# Tuning a Nanobody Against a Kingella Nucleotidyltransferase Domain

The surface this nanobody covers is assembled from helices, strands and loops, and it places acidic side chains close to hydrophobic ones. It belongs to a polymerase beta nucleotidyltransferase domain-containing protein from Kingella negevensis.

Target sequence: MIDLTETHYHIVQAILSRYLPPHYRAWAFGSRVKGTTRQYSDLNLAIISKTPLDLTTLTLLENAFSDSDLPFIVDIVDWASCDRVFQQIIQQNYQEIPF

Starting nanobody: EVQLVESGGGLVQPGGSLRLSCAASGRTFEIRSMAWFRQAPGQEREFVAGIRVLDGRTLYADSVRGRFTNSRDNSKNTLYLQMNSLRAEDTAVYYCAAARYSLSGSIMNEYAVHYWGQGTLVTVSS

Here is the predicted structure of the unmutated complex.
Amino acid sequence: MIDLTETHYHIVQAILSRYLPPHYRAWAFGSRVKGTTRQYSDLNLAIISKTPLDLTTLTLLENAFSDSDLPFIVDIVDWASCDRVFQQIIQQNYQEIPF
Amino acid sequence: EVQLVESGGGLVQPGGSLRLSCAASGRTFEIRSMAWFRQAPGQEREFVAGIRVLDGRTLYADSVRGRFTNSRDNSKNTLYLQMNSLRAEDTAVYYCAAARYSLSGSIMNEYAVHYWGQGTLVTVSS
């Protein structure tokens, strides 16, 4: 279970749905998934695709999260650009956010 | 590709200060975060300080909090580390690091890094 309020969860979903094509997936990982969340810890999202996310889409996502009402920073990780070891770290503990 | 070049290392007495610089060149538009790591002889490379490009938010390892200041000049793609109140245990090779995604708010680790500099030596000794 992701440590997010229902309101924050829906904001995240709305932003992902607005900017990502339907074949992408989003995985939350880090403290909000492990149950080690501190006061307004960042939300880490891996954007899952076979190919790297283009720079325009990445920038739009970053700006949308920055301009949102979320009280924490959302860090976007482009899965296809990750080192294999980092991918394995993410795979050990994640929660998918459907959108 | 991105190239990172560190400078500013040297010999300094305990309690002294040094300022490190890291100049980024090449495809710098890819960079979303930058950081300093360090490696002392016989030890693993460890995170020191990181910065998000988008908003300048910084994160520090507990061992340097309050003594080191990380900053970035967006117009020059240059990362700085101001090191104050230096101690013998700060002796290490300091590496500039850059990644194509933000690394703030989580434990930054070397496997998330896309580009490394060659390092600059800092020696803190009487």

Every structure and outcome here is a computed prediction, with no binding measured. Residues are numbered sequentially along each chain, without an antibody numbering scheme. Each round introduces mutations into the nanobody's binding loops (CDRs) and compares the variant with the template, the best design so far.

## Round 1: Tyr101 and Ser102

CDR3 tyrosine 101 to isoleucine, with serine 102 to glutamine, is flagged for a possible loss of predicted affinity. In the template, Tyr101 rests against the target's Val77, Cys82 and Phe86, while Ser102 touches its Asp75. The variant cannot be placed reliably. Losing the ring or crowding the aspartate could be responsible, and the starting design remains the template.

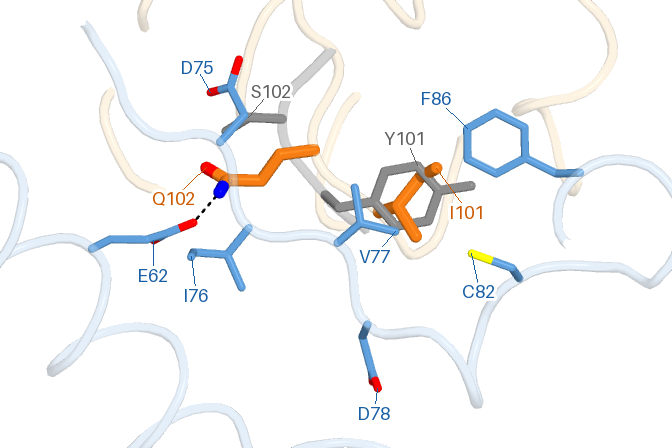
Tyrosine 101 to isoleucine and serine 102 to glutamine near target Asp75, Val77, Cys82 and Phe86, with old side chains gray, new ones orange and target residues blue. In every panel, a dashed line is a polar contact in that particular model; the text follows the consensus of the predictions, so the two can differ.

## Round 2: Arg100 and Ser106

In silico, affinity declines sharply with arginine 100 to phenylalanine and serine 106 to proline, both in CDR3. Arg100 only grazes the target's Leu58 and Ser81, whereas Ser106 hydrogen-bonds to its Asn44. Proline cannot make that side-chain bond and restricts the backbone, but either mutation might explain why no dependable complex emerges. Both are dropped.

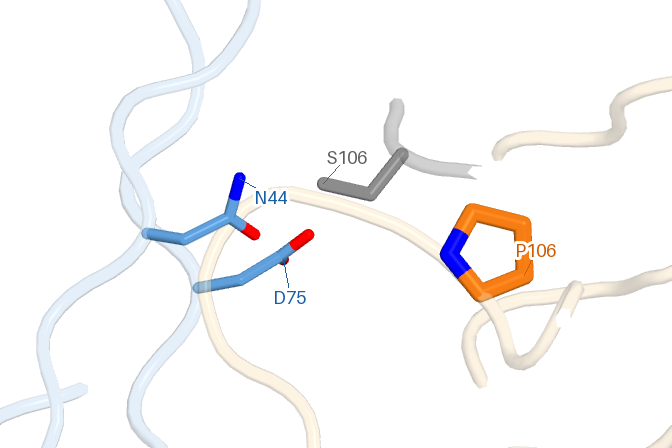
Serine 106 to proline, overlaid on the template's pose beside target Asn44 and Asp75.

## Round 3: Tyr101

The predicted effect of CDR3 tyrosine 101 to phenylalanine on binding is favorable. The ring keeps the target's Val77, Cys82 and Phe86 and now reaches its Asp78 and Ser81. Elsewhere, the binder's Ile107 gains contact with target Phe29 and Asn44, and its Tyr111 with target Phe86.

Burying a hydroxyl without a hydrogen-bond partner is costly, so removing it plausibly lets the ring settle into this largely hydrophobic patch. This variant becomes the template.

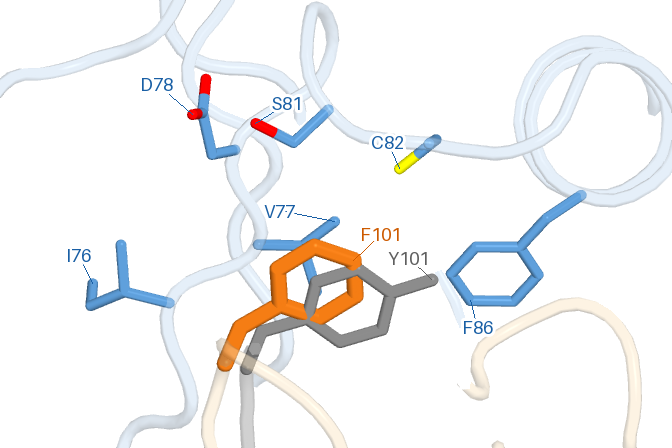
Tyrosine 101 to phenylalanine among target Val77, Asp78, Ser81, Cys82 and Phe86.

## Round 4: Phe29 and Ser104

Predicted affinity goes down steeply for phenylalanine 29 to glutamate in CDR1 with serine 104 to leucine in CDR3. The binder's Phe29 lies against target Leu55, and Ser104 hydrogen-bonds to target Asp42 and Asp75. The pair puts a charge beside a hydrophobic partner and a hydrocarbon beside charged ones. Either mismatch could account for the uncertain placement, and neither mutation is kept.

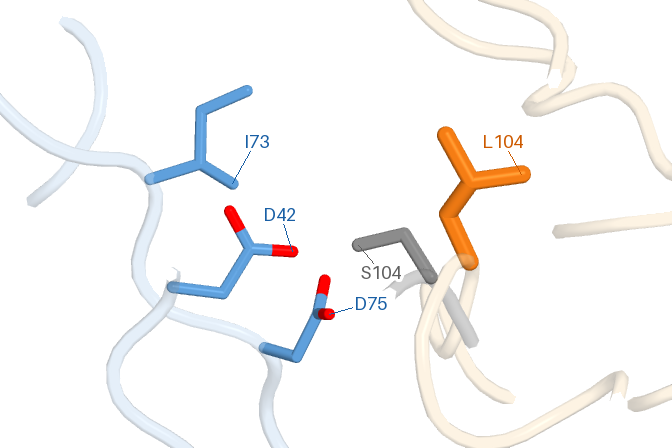
Serine 104 to leucine near target Asp42, Ile73 and Asp75.

## Round 5: Ile107

Once CDR3 isoleucine 107 to tyrosine is introduced, the modelled interaction persists at about the same strength. Isoleucine touches the target's Phe29, Asn44 and Phe86. Tyrosine keeps both phenylalanines, gives up Asn44, and adds Gly30, Ile89 and Lys34, hydrogen-bonding to the lysine. There appears to be room for a ring, yet more contact brings no clear benefit. The template is unchanged.

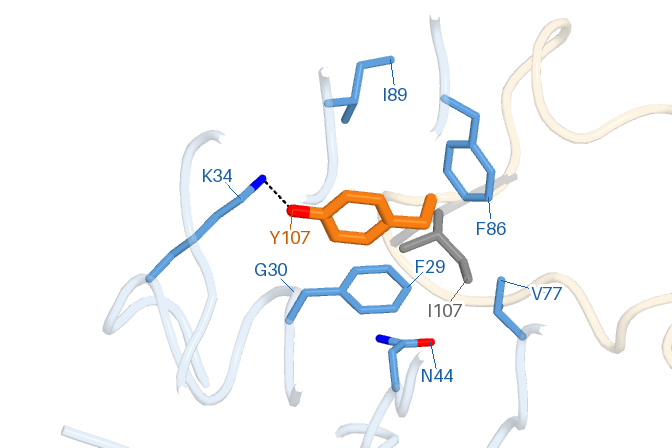
Isoleucine 107 to tyrosine among target Phe29, Gly30, Lys34, Asn44, Phe86 and Ile89.

## Round 6: Arg52

With CDR2 arginine 52 to tyrosine installed, the nanobody is expected to be a far inferior binder. Arg52 lies along the target's Ile73 and forms a salt bridge with its Asp75. Tyrosine offers packing surface but no positive charge, and the variant finds no convincing pose. The charge pairing probably matters, and arginine stays.

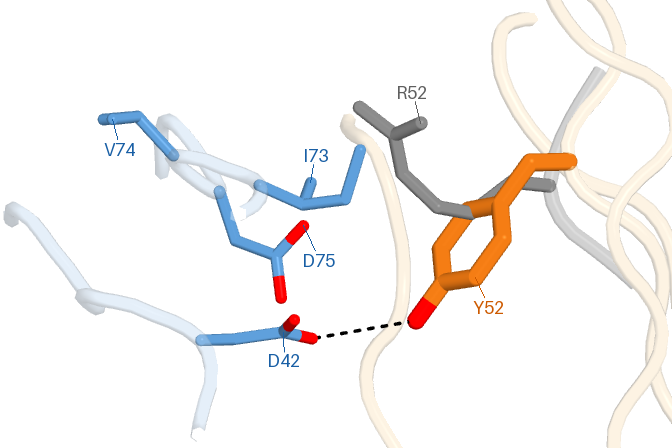
Arginine 52 to tyrosine near target Asp42, Ile73 and Asp75.

## Round 7: Arg100

CDR3 arginine 100 to aspartate is flagged for a large possible loss of predicted affinity. Arginine's faint contacts with target Leu58 and Ser81 do not explain why the complex becomes uncertain. Its charge may complement the acidic surface from a distance, or it may help shape CDR3. Either idea also fits round 2, and Arg100 is retained.

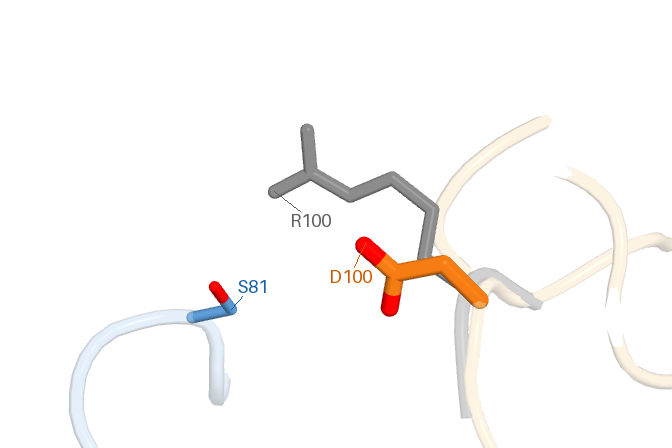
Arginine 100 to aspartate, overlaid on the template's pose near target Ser81.

## Round 8: Phe101

In silico, CDR3 phenylalanine 101 to histidine leaves affinity far below the template's. The phenylalanine fills the patch around target Val77, Cys82 and Phe86, and the variant has no trustworthy pose. Histidine is also aromatic, but smaller and more polar. As in round 3, the site seems to prefer a nonpolar ring, so Phe101 stays.

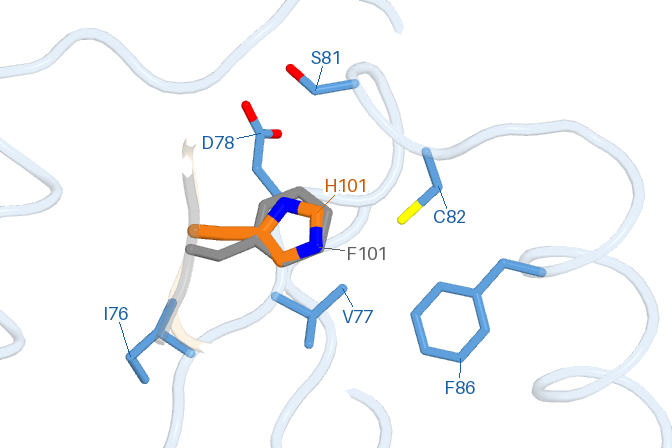
Phenylalanine 101 to histidine among target Val77, Asp78, Ser81, Cys82 and Phe86.

## Round 9: Phe101 and Ile107

The computed effect of phenylalanine 101 to tryptophan with isoleucine 107 to arginine, both in CDR3, is strongly detrimental to binding. Both original side chains touch the target's Phe86, and neither replacement can be located with confidence. Tryptophan may be too bulky, or arginine too polar for its aromatic neighbors. The pair is discarded with the cause unresolved.

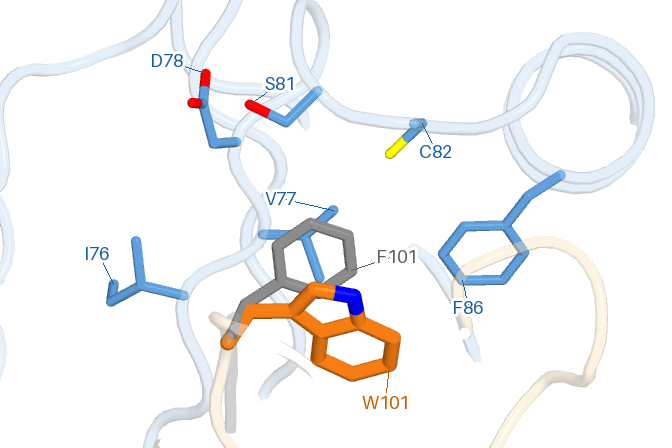
Phenylalanine 101 to tryptophan, overlaid on the template's pose near target Val77, Cys82 and Phe86.

## Round 10: Ser102

Predicted affinity goes down for CDR3 serine 102 to isoleucine. Serine only brushes the target's Glu62, Asp75 and Ile76. Isoleucine presses against both acids, and the binder's Arg52 gains a salt bridge to target Asp42. A likely cost is that the larger, nonpolar side chain screens the carboxylates from water without offering a hydrogen bond. Serine is kept.

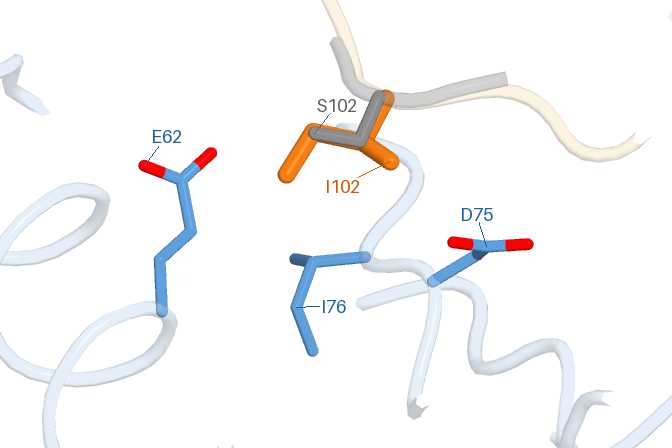
Serine 102 to isoleucine beside target Glu62, Asp75 and Ile76.

## Round 11: Arg32

Once CDR1 arginine 32 to tyrosine is introduced, the predicted interaction weakens greatly. Arg32 hydrogen-bonds to Thr59 and forms a salt bridge with Glu62, both on a target helix. Tyrosine can donate a hydrogen bond but cannot balance the glutamate's charge, which may be why no reliable pose appears. The template keeps its arginine.

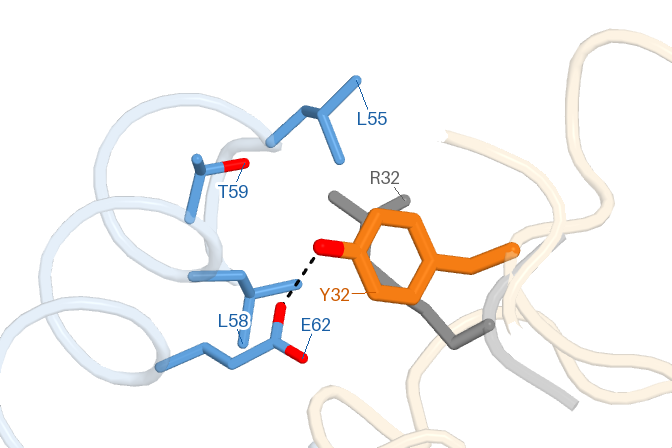
Arginine 32 to tyrosine near target Leu55, Leu58, Thr59 and Glu62.

## Round 12: Arg32 and Ala112

With arginine 32 to isoleucine in CDR1 and alanine 112 to leucine in CDR3, the nanobody is expected to bind far more poorly. Isoleucine cannot pair with target Glu62, and leucine adds bulk where Ala112 already meets target Phe86. The variant's position is unresolved. Round 11 suggests that losing the arginine could suffice, leaving leucine's effect unknown. Neither is adopted.

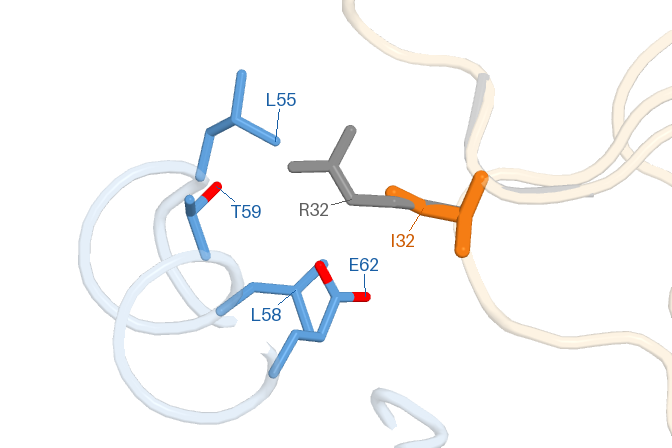
Arginine 32 to isoleucine, overlaid on the template's pose near target Thr59 and Glu62.

## Round 13: Leu54 and Phe101

CDR2 leucine 54 to serine, with CDR3 phenylalanine 101 to tyrosine, raises a flag for a large possible drop in predicted affinity. Leu54 makes only glancing contact with target Glu62, Asn63 and Ser66, while Phe101 is well packed. The variant lacks a credible pose. Restoring the hydroxyl reverses round 3, though the serine may also contribute. The template stands.

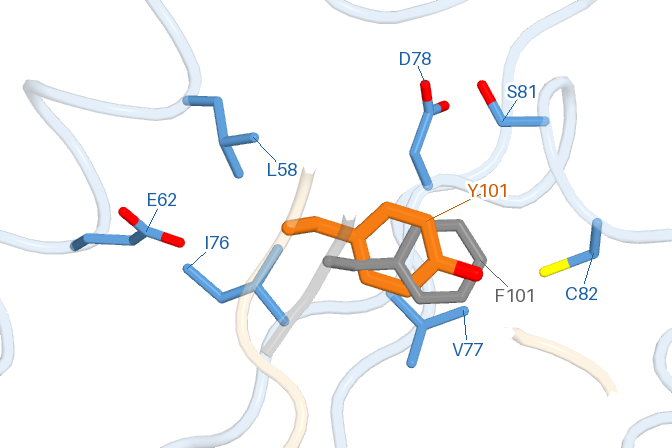
Phenylalanine 101 to tyrosine near target Val77, Asp78, Ser81 and Cys82.

## Round 14: Leu54 and Phe101

In silico, affinity falls far below the template's with CDR2 leucine 54 to histidine and CDR3 phenylalanine 101 to asparagine. No dependable complex is obtained. A small polar amide seems a poor substitute for the ring against target Val77, Cys82 and Phe86, although the histidine's share cannot be separated. Both mutations are set aside.

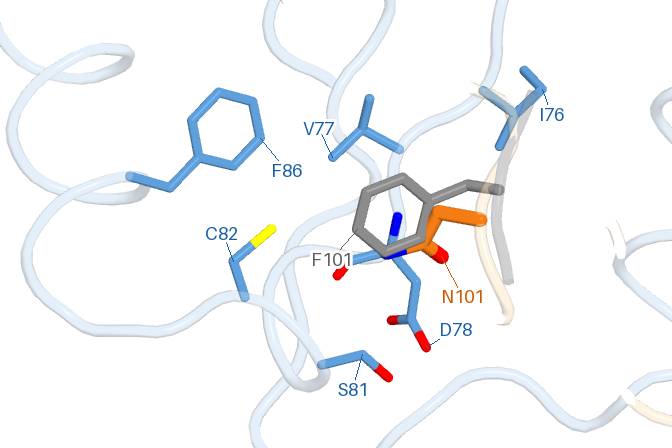
Phenylalanine 101 to asparagine among target Val77, Cys82 and Phe86.

## Round 15: Ile107 and Asn109

The predicted effect of isoleucine 107 to tyrosine with asparagine 109 to glutamine, both in CDR3, is strongly favorable for binding. Tyr107 retains the target's Phe29 and Phe86 but not Asn44. Asn109 touches target Phe86 in the template, whereas glutamine has no lasting target contact.

Other binder residues adjust as well. Leu103 now meets target Phe86, Ser102 hydrogen-bonds to target Asp75, and Arg52 gains a salt bridge to target Asp42, while Arg57 loses contact with target Ile73.

Tyr107 alone makes little difference in round 5, so the gain appears to need Gln109, either by itself or in combination. Perhaps the loop seats better once position 109 lets go. Both mutations enter the template.

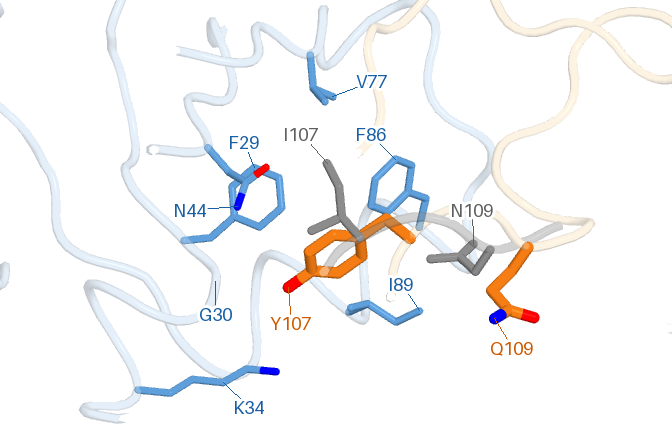
Isoleucine 107 to tyrosine and asparagine 109 to glutamine, with target Phe29, Gly30, Asn44 and Phe86.

## Round 16: Phe29 and Phe101

Predicted affinity goes down sharply for CDR1 phenylalanine 29 to methionine with CDR3 phenylalanine 101 to tryptophan. A flexible chain replaces the ring against target Leu55, and a larger ring replaces the one near target Cys82. As in round 9, the variant cannot be placed securely. Tryptophan is the common suspect, but neither round isolates it. Both phenylalanines remain.

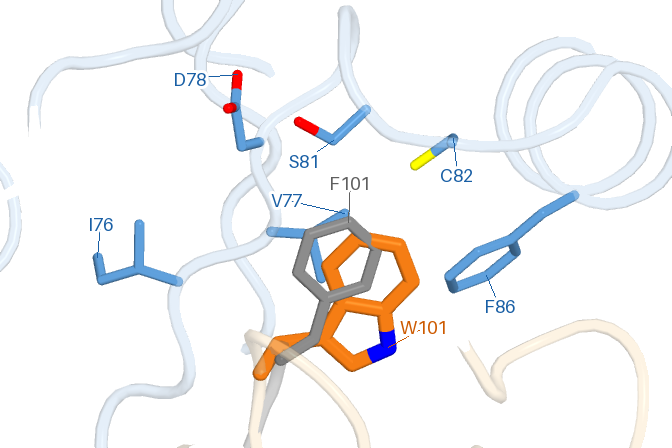
Phenylalanine 101 to tryptophan near target Val77, Asp78, Ser81, Cys82 and Phe86.

## Round 17: Phe101

Once CDR3 phenylalanine 101 to tyrosine is introduced alone, the modelled interaction weakens greatly. The ring still touches target Val77, Cys82 and Phe86 but loses Asp78 and Ser81. The binder's Arg57 regains target Ile73, while Arg52 loses its salt bridge to target Asp42 and Ser102 its hydrogen bond to target Asp75. One hydroxyl thus seems to disturb both the ring's fit and the neighboring polar network. Phe101 is retained.

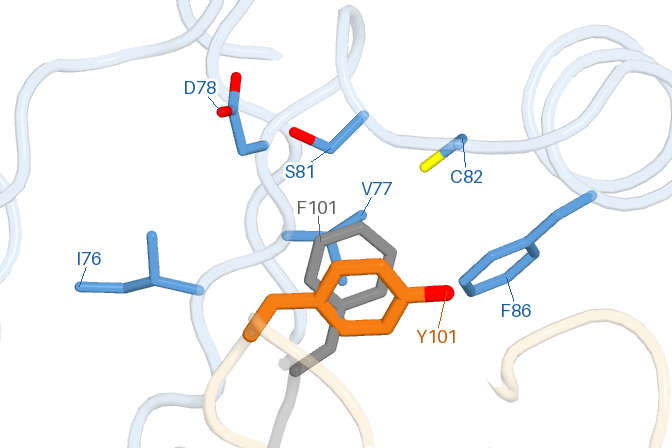
Phenylalanine 101 to tyrosine among target Val77, Asp78, Ser81, Cys82 and Phe86.

## Round 18: Val113

With CDR3 valine 113 to phenylalanine installed, the nanobody is expected to be a superior binder. Neither side chain makes sustained contact with the target, so the contacts do not explain the gain. The ring may support the loop's conformation from within the nanobody. The mutation is carried forward.

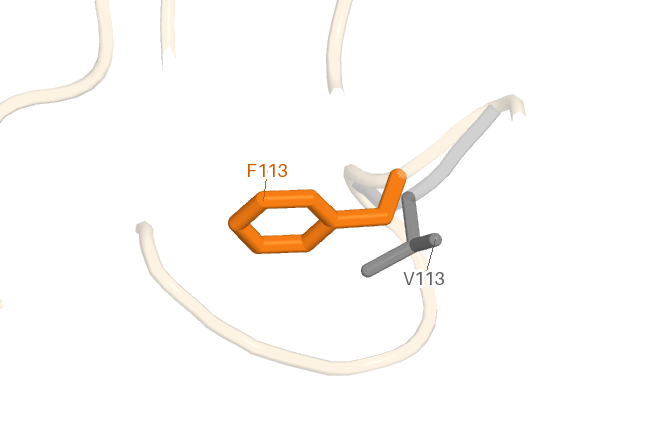
Valine 113 to phenylalanine, with no target residue close enough to be drawn.

## What the Target Wants

The best design is the round 18 variant, which has a confidently modelled interface and is predicted to bind far better than the starting nanobody. It carries tyrosine 101 to phenylalanine, isoleucine 107 to tyrosine, asparagine 109 to glutamine and valine 113 to phenylalanine.

Final nanobody: EVQLVESGGGLVQPGGSLRLSCAASGRTFEIRSMAWFRQAPGQEREFVAGIRVLDGRTLYADSVRGRFTNSRDNSKNTLYLQMNSLRAEDTAVYYCAAARFSLSGSYMQEYAFHYWGQGTLVTVSS

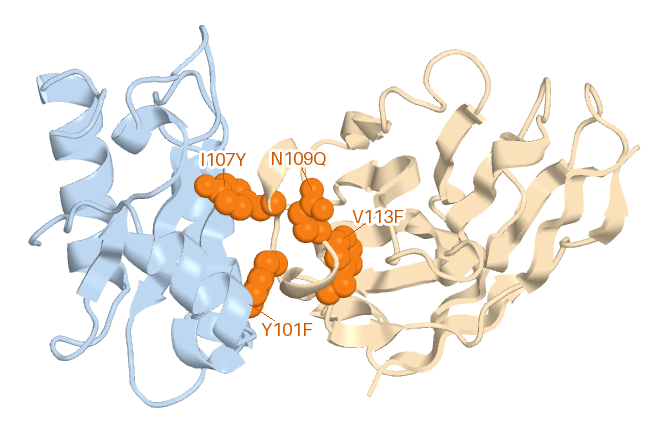
The whole final complex, with the target pale blue, the binder pale orange and side chains that differ from the start as orange spheres.

On the hydrophobic part of the site, the predictions favor phenylalanine at binder position 101, against target Val77, Cys82 and Phe86. The binder's Leu103, Tyr107, Tyr111 and Ala112 also gather around target Phe86, and its Phe29 covers target Leu55.

On the acidic part, they favor positive charges and small hydrogen-bonding side chains. The binder's Arg32 pairs with target Glu62, and its Arg52 with target Asp42 and Asp75. Binder Arg57 also pairs with Asp42, though it is never varied. Ser102 and Ser104 of the binder hydrogen-bond to target Asp75 and Asn44, respectively.

The predictions argue against polar rings at binder position 101, hydrophobic bulk at 102, an acid at 100, and giving up the arginines at 32 and 52. They also favor keeping Arg100, Gln109 alongside Tyr107, and Phe113, although positions 100, 109 and 113 have little or no direct contact with the target.